The target was an RNA polymerase sigma factor 70 region 4 type 2 domain-containing protein from Arcobacteraceae, possibly just one domain of it.

Target sequence: MNFTNSIQKHITKLVGTLKSEEELQEVLKRKFTRKEYKTFIAFEEGKSIDEIKSIVRDDEETIQKHYQTAIKKLNQELFKRELIALSFE

Starting antibody Fv: VH: QVQLVQSGAEVKKPGASVKVSCKGSGYLFLTENRHWVRQAPGQRLEWIGEILVILRTAKYNQKFKGRVTLTVDISASTAYMELSSLRSEDTAVYYCARPPSQYSTYGELGIWGQGTLVTVSS VL: DVVMTQSPLSLPVTPGEPASISCRSSQSLLHSNGKTYLNWYLQKPGQSPQLLIYGVSNRASGVPDRFSGSGSGTDFTLKISRVEAEDVGVYYCMQAGQLPSTFGQGTKVEIK

Predicted starting complex, target first:
Amino acid sequence: MNFTNSIQKHITKLVGTLKSEEELQEVLKRKFTRKEYKTFIAFEEGKSIDEIKSIVRDDEETIQKHYQTAIKKLNQELFKRELIALSFE
Amino acid sequence: QVQLVQSGAEVKKPGASVKVSCKGSGYLFLTENRHWVRQAPGQRLEWIGEILVILRTAKYNQKFKGRVTLTVDISASTAYMELSSLRSEDTAVYYCARPPSQYSTYGELGIWGQGTLVTVSS
Amino acid sequence: DVVMTQSPLSLPVTPGEPASISCRSSQSLLHSNGKTYLNWYLQKPGQSPQLLIYGVSNRASGVPDRFSGSGSGTDFTLKISRVEAEDVGVYYCMQAGQLPSTFGQGTKVEIK
């Protein structure tokens, strides 16, 4: 899983440099619900819908809603601030 | 602002097909599904179907089974509804719609396109 | 399909007076998840529908507090405490708990 690439492709406007891979994972685990996190990871890893249904234990519509909510959270300004590394220059 | 802008009015003959487009905001396009609803003159609103924009799978009102196809083009931020084998009773205003936010949990439709009049005349 | 029945179908009102619209479903709208999937829309003349109330009683963003919804099971009510000229149009109830989603016949509210 490449958190930087997966996050960047879903953000329409990002200012600044993303945190490290480990820090990004920690932010997602903290800010996403358990089901949103599992769903986001599974979609980003290219798993089939049947695999995702087994992992998350929800139907297709609910799984899509988890993923949609994760994408919406990534685009919230307060959420984005949690993803950005501090700059001292 | 999130907006849904639909294609223009169409006049069709019985037996033809029509494809209505619904263009939305770019980054918000993926975050909510698209619904289609029609309204024949003087009649109630009628739900046609819903497309899950990420999975590209659709749920249809069985009344339209086999005649309606819902699709999306993510790169164009556009949803489409195609209705085939048109009949005079398909004359209606066709709307696209979506939930108002990510927190919508009651199937409510908060953002609507301006509507597309489709006239089927023999 | 779940049949949604509105009453009255036509409602002439004087501005400043209250209005009440009834919506009845052919079966309970209470879902096993504890939610009741009943929404209300207003279609003003020449416009697209606009959401007023969702989940029986929750006002959509920007909807004035003179609009309120109530009910449970199969019987639901939309009330306008003091009708204004801008409230004219056709009001629809909608169930979204079972496919296909279905709408009531509409209640035309107009100034007498």

The site was mostly helical. It took in target Lys9, His10, Phe43, Ile49 and a largely polar face running from Glu60 to Asn75, along with Thr12 in a loop. Residues are numbered sequentially along each chain, not by an antibody scheme.

All structures and outcomes here were computed, and none was checked by experiment. Each trial edited the template, meaning the best design so far. The first template was the starting Fv, which could not be placed on the target with confidence.

## Trial 1: heavy E32D

With heavy E32D, the binder was expected to engage the target less well than the template. The edit shortened a CDR-H1 side chain while keeping its charge. Neither design had a reliable pose, so no contact explained the drop.

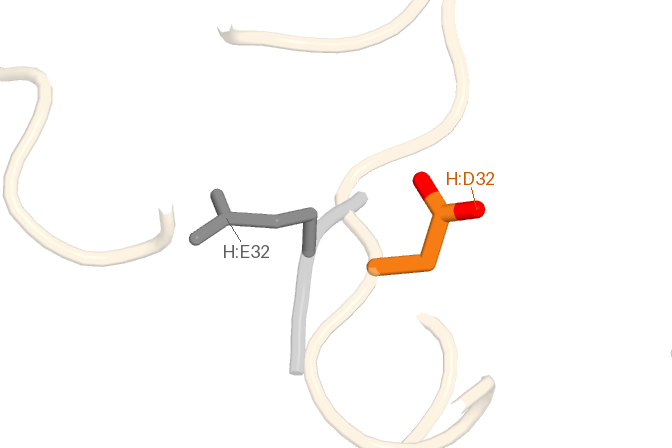
Heavy E32D, with no target residue near enough to draw; close-ups show old side chains in gray, new ones in orange and target residues in blue. The close-ups each come from a single predicted structure, whose polar contacts are dashed; the text counts only contacts that most of the models share.

## Trial 2: heavy Y27I/N33S/L55F

When heavy Y27I/N33S/L55F was introduced into the template, predicted binding declined. Two CDR-H1 side chains shrank, and a CDR-H2 leucine became aromatic. The placement remained uncertain, and the loss could not be assigned to any one edit.

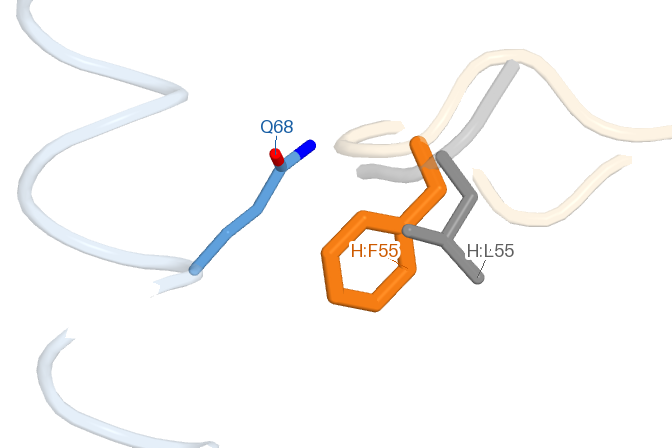
Heavy L55F with target Gln68.

## Trial 3: heavy T31Y/E50N/S101D

The heavy T31Y/E50N/S101D variant was predicted to bind less tightly than the template. It added a ring to CDR-H1, removed a negative charge from CDR-H2 and put one in CDR-H3. No dependable structure showed which change mattered.

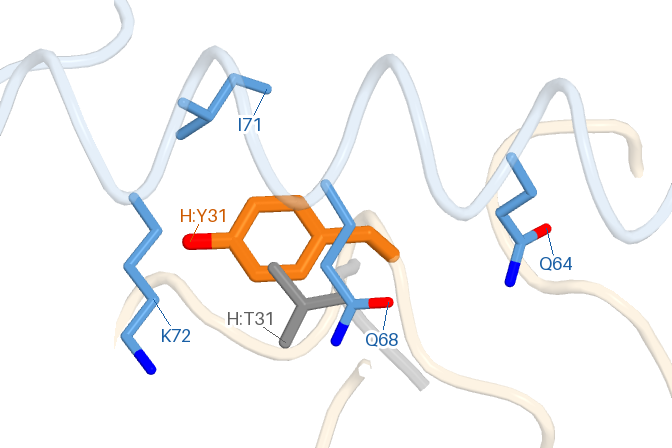
Heavy T31Y with target Gln64, Gln68, Ile71 and Lys72.

## Trial 4: heavy E32Q

Our model estimated that heavy E32Q diminished binding. Glutamine kept the length of glutamate without its charge. Taken with trial 1, this suggested that both properties mattered, although there were no trustworthy contacts to compare.

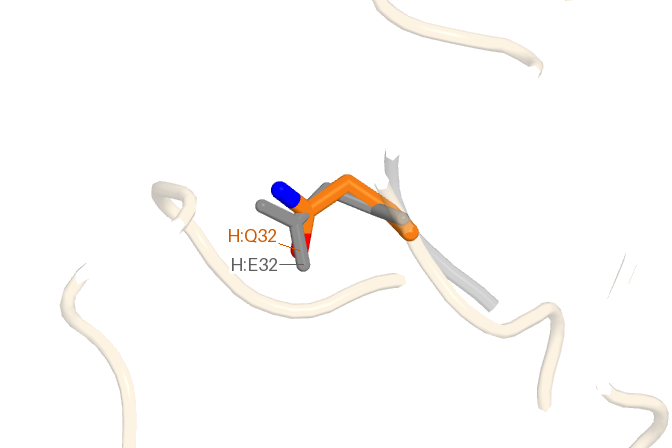
Heavy E32Q, with no target residue close enough to show.

## Trial 5: heavy L52T

Once the binder took on heavy L52T, its modelled engagement was impaired. A hydrophobic CDR-H2 side chain became smaller and more polar. It may have offered less surface for packing, but the binding geometry was unresolved.

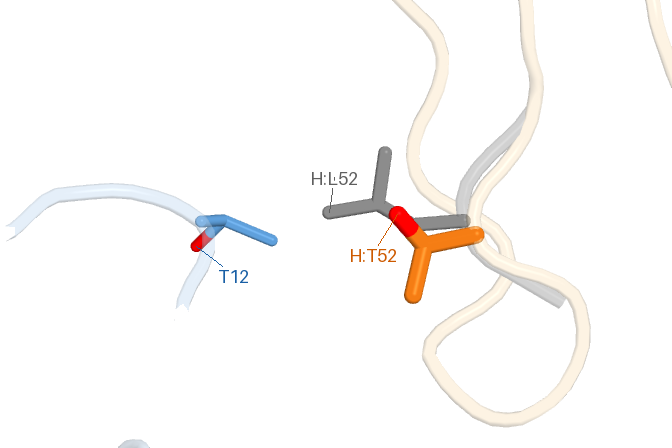
Heavy L52T with target Thr12.

## Trial 6: heavy L55H

When heavy L55H went into the template, computed binding fell. Histidine put a flat, polar ring in place of a branched hydrocarbon. Neither residue could be assigned target partners with confidence.

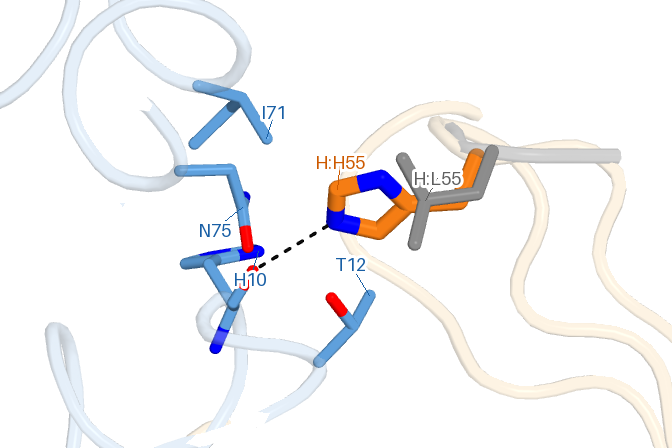
Heavy L55H with target His10, Thr12, Ile71 and Asn75.

## Trial 7: heavy L55K

The heavy L55K variant was expected to hold the target less tightly than the template. Lysine brought a flexible chain and a positive charge, again without a settled pose. As with histidine, lost hydrophobic character was a possible cause.

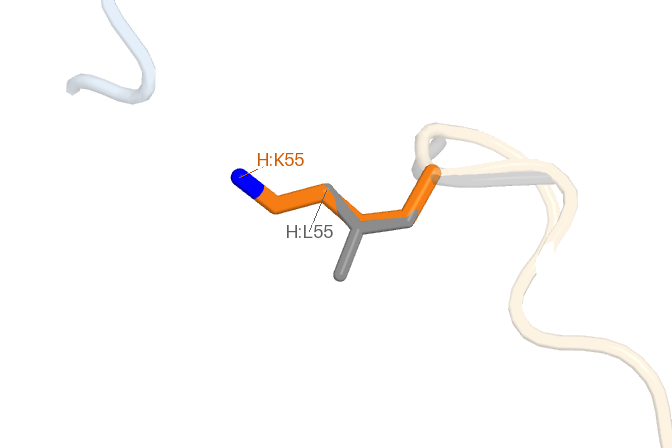
Heavy L55K, with no target residue within drawing range.

## Trial 8: heavy I54T

By our model's estimate, heavy I54T left binding about the same. Threonine is more polar than isoleucine but shares its branching next to the backbone, which may have made it tolerable. The pose stayed uncertain, and the edit was not kept.

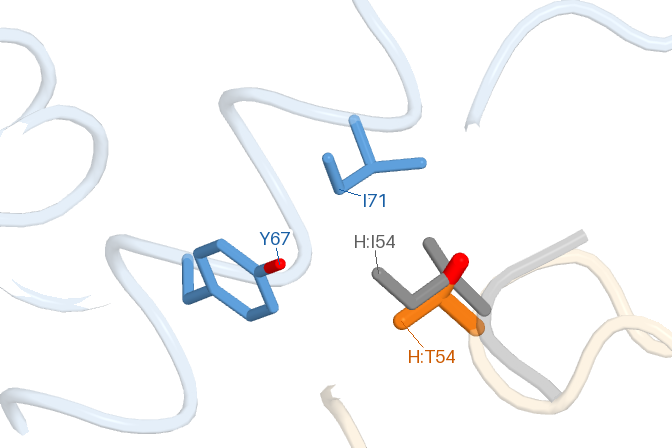
Heavy I54T with target Tyr67 and Ile71.

## Trial 9: heavy E32Q/I54N/Q102T

With heavy E32Q/I54N/Q102T, engagement was predicted to be impaired. Heavy E32Q had already been unfavorable alone. The effects of the polar asparagine in CDR-H2 and the shorter threonine in CDR-H3 could not be separated from it, and no reliable contacts emerged.

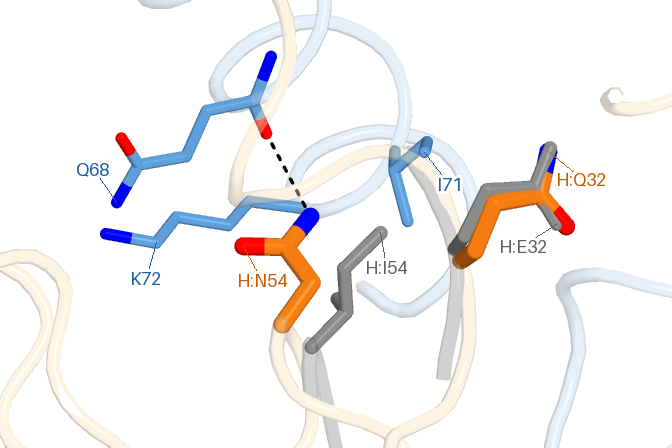
Heavy E32Q/I54N with target Gln68, Ile71 and Lys72.

## Trial 10: heavy T31L

When heavy T31L was introduced, modelled binding declined. Leucine removed a hydroxyl from CDR-H1 and added bulk. Either might have been responsible, since neither design sat on the target in a well-defined way.

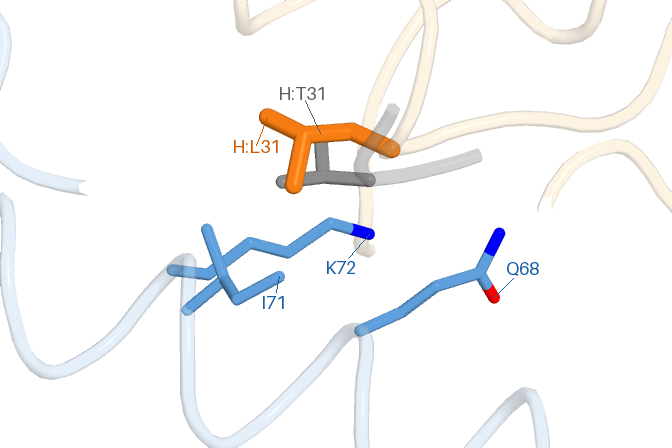
Heavy T31L with target Gln68, Ile71 and Lys72.

## Trial 11: heavy L30S/E32D/R98D

The heavy L30S/E32D/R98D variant was predicted to bind more weakly than the template. It combined the previously unfavorable heavy Asp32 with a small polar residue nearby and a charge reversal at the base of CDR-H3. The uncertain pose explained nothing further, and the starting Fv was still the template.

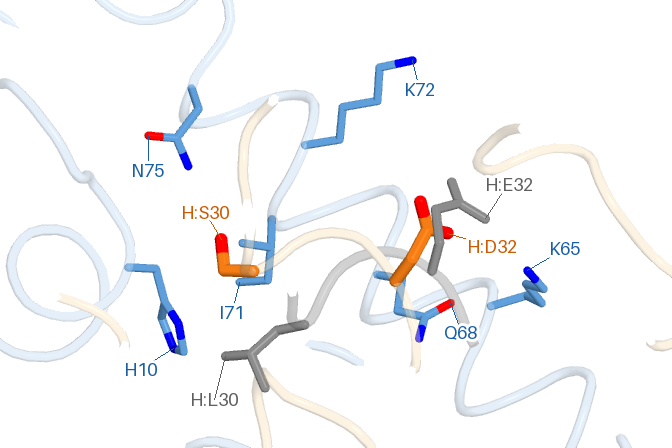
Heavy L30S/E32D with target His10, Lys65, Gln68, Ile71, Lys72 and Asn75.

## Trial 12: heavy Y27N

Our model estimated that heavy Y27N boosted binding. With heavy Tyr27 the binder had lacked a reliable placement. It now had one, in which the smaller, polar heavy Asn27 of CDR-H1 rested against target Thr12. An amide is a reasonable neighbor for a loop threonine, though this contact alone did not establish why the pose settled. The variant became the template.

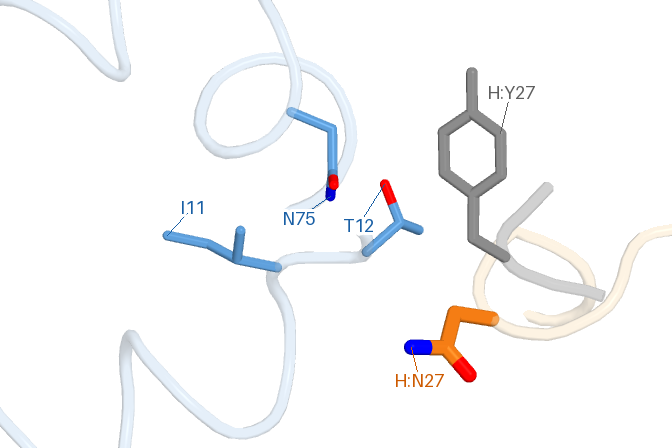
Heavy Y27N with target Ile11, Thr12 and Asn75.

## Trial 13: heavy T31W

Once the binder took on heavy T31W, its predicted engagement was severely impaired. Heavy Thr31 had nestled against target Ile71 and Lys72, whereas the tryptophan variant could not be positioned reliably. A large indole probably did not fit so close to the helix. That reading agreed with the losses for leucine and for the combination containing tyrosine. Threonine stayed.

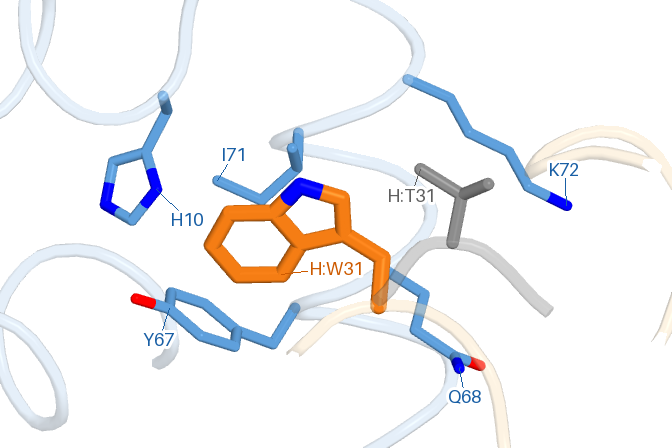
Heavy T31W with target His10, Tyr67, Gln68, Ile71 and Lys72.

## Trial 14: heavy E32D

When heavy E32D was introduced into this template, computed binding dropped sharply. Heavy Glu32 had lain against target Lys72 and formed a salt bridge with it, and with aspartate the pose became uncertain. Being one methylene shorter, aspartate probably reached the lysine poorly, while the glutamine of trial 4 would have had the reach but not the charge. Glutamate was retained.

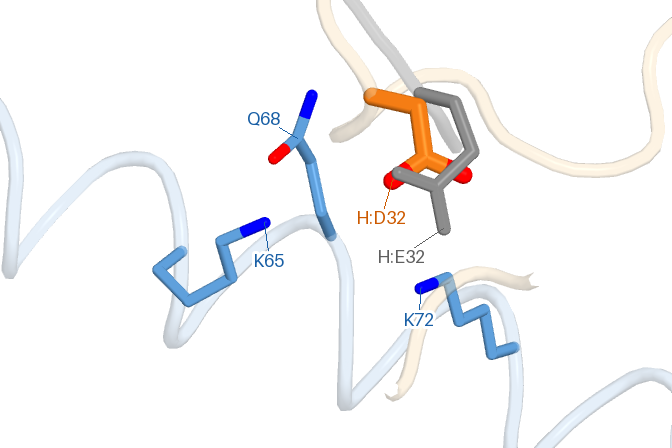
Heavy E32D laid onto the template's pose, with target Lys65, Gln68 and Lys72.

## Trial 15: heavy L30Y/R34I/Y103T

The heavy L30Y/R34I/Y103T variant was predicted to bind more tightly than the template. Heavy Leu30 had made a backbone hydrogen bond to target Gln68. Heavy Tyr30 kept it, added a hydrogen bond to target His10 and packed against target Ile71. A ring tipped with a hydroxyl suits such a mix of polar and nonpolar neighbors.

Neither arginine nor isoleucine at heavy position 34 contacted the target consistently. Heavy Tyr103 had only grazed target Gln76, and its threonine replacement made no lasting contact. The contacts pointed toward heavy Tyr30, but no variant isolated it, so the gain belonged to the set. All three edits were carried forward.

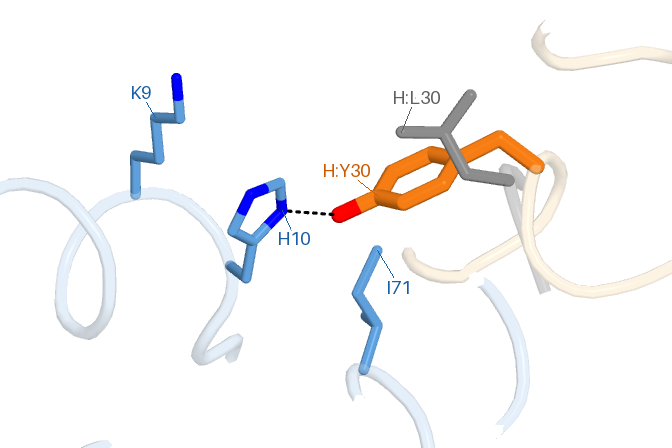
Heavy L30Y with target Lys9, His10 and Ile71.

## Trial 16: heavy L55Y

Our model estimated that heavy L55Y greatly diminished binding. Heavy Leu55 had packed among target Phe43, Ile49, Glu60 and Gln64, with a backbone hydrogen bond to that glutamine. With tyrosine, no dependable pose remained. This partly hydrophobic patch seemed to prefer a compact aliphatic side chain, consistent with the earlier losses for histidine, lysine and the combination containing phenylalanine. The template kept leucine.

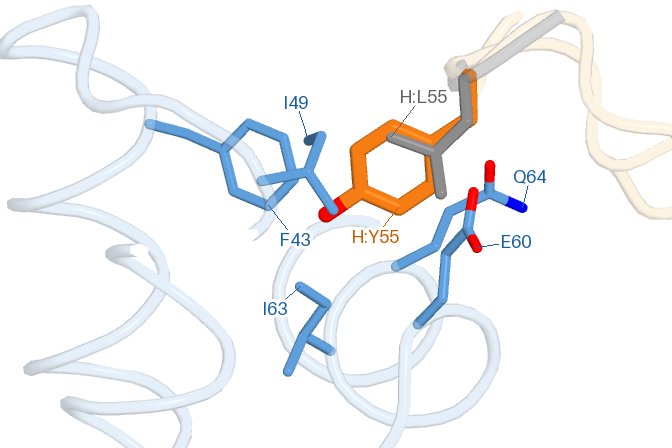
Heavy L55Y laid onto the template's pose, with target Phe43, Ile49, Glu60, Ile63 and Gln64.

## Trial 17: heavy N27Y

With heavy N27Y, engagement was predicted to be greatly enhanced. Heavy Asn27 had touched target Thr12, yet the restored tyrosine had no persistent target contact. Elsewhere, heavy Lys59 gained packing against target Glu61, and heavy Leu28 lost its contact with target Asn75.

The tyrosine may have acted indirectly, through the shape of the loop or the seating of the binder, but the contacts did not fully explain the gain. The edit reversed trial 12, so the preferred residue here depended on whether the edits of trial 15 were present. It was kept.

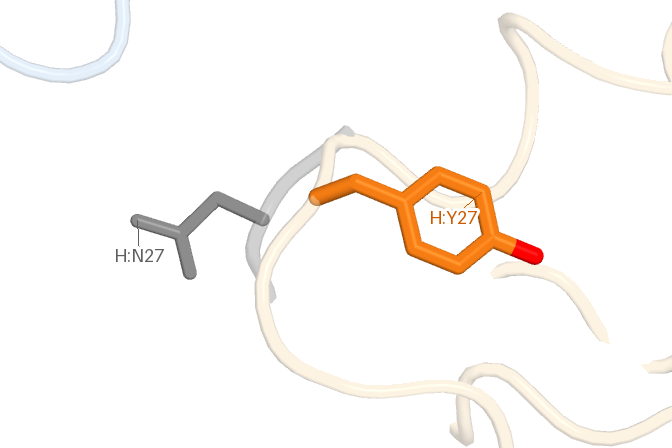
Heavy N27Y, with no target residue near enough to draw.

## The best design and what the target favored

The best design came from trial 17 and was predicted to bind far better than the start, with a confidently modelled interface. Its net change was heavy L30Y/R34I/Y103T, and the light chain was unaltered.

Final sequence: VH: QVQLVQSGAEVKKPGASVKVSCKGSGYLFYTENIHWVRQAPGQRLEWIGEILVILRTAKYNQKFKGRVTLTVDISASTAYMELSSLRSEDTAVYYCARPPSQTSTYGELGIWGQGTLVTVSS VL: DVVMTQSPLSLPVTPGEPASISCRSSQSLLHSNGKTYLNWYLQKPGQSPQLLIYGVSNRASGVPDRFSGSGSGTDFTLKISRVEAEDVGVYYCMQAGQLPSTFGQGTKVEIK

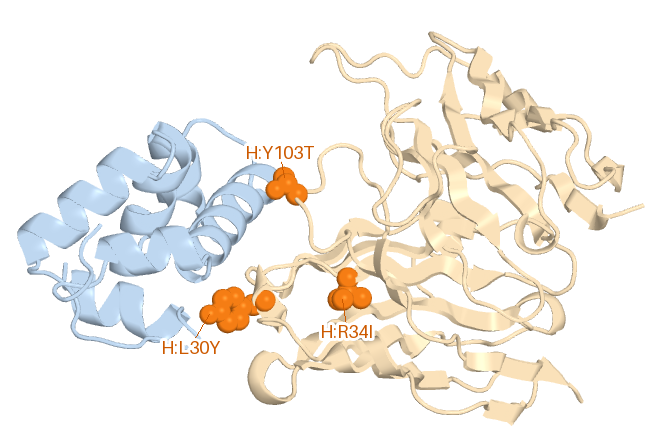
The whole final complex, with the target in pale blue, the binder in pale orange and side chains that differ from the start as orange spheres.

Heavy CDR-H1 and CDR-H2 carried most of the interface. In CDR-H1, the predictions favored a design with a hydrogen-bonding aromatic, heavy Tyr30, against target His10 and Ile71. Beside it they favored a small residue, heavy Thr31, and a long acidic one, heavy Glu32, to reach target Lys72. Heavy Leu28 lay against target Thr12, and the amide-bearing heavy Asn33 hydrogen-bonded to target Gln64 and Gln68.

In CDR-H2, they favored aliphatic side chains, with heavy Leu52 against target Glu61 and heavy Leu55 against target Phe43 and Ile49. Heavy Ile54 packed along target Gln64, Tyr67 and Gln68, though threonine had been tolerated there in the starting Fv. Polar contacts completed the interface: a hydrogen bond from heavy Thr57 to target Glu60, a salt bridge from heavy Lys59 to target Glu61, and a backbone hydrogen bond between heavy Ser104 of CDR-H3 and target Lys65. Heavy Glu50 sat near the like-charged target Glu61, a possible liability that was never edited alone.

The predictions argued against bulk at heavy position 31, a shorter or neutral side chain at 32, a small polar one at 52, and rings or a positive charge at 55. At heavy position 27, they favored tyrosine over asparagine only once heavy L30Y/R34I/Y103T was in place, so that choice was best judged together with the rest of the binder.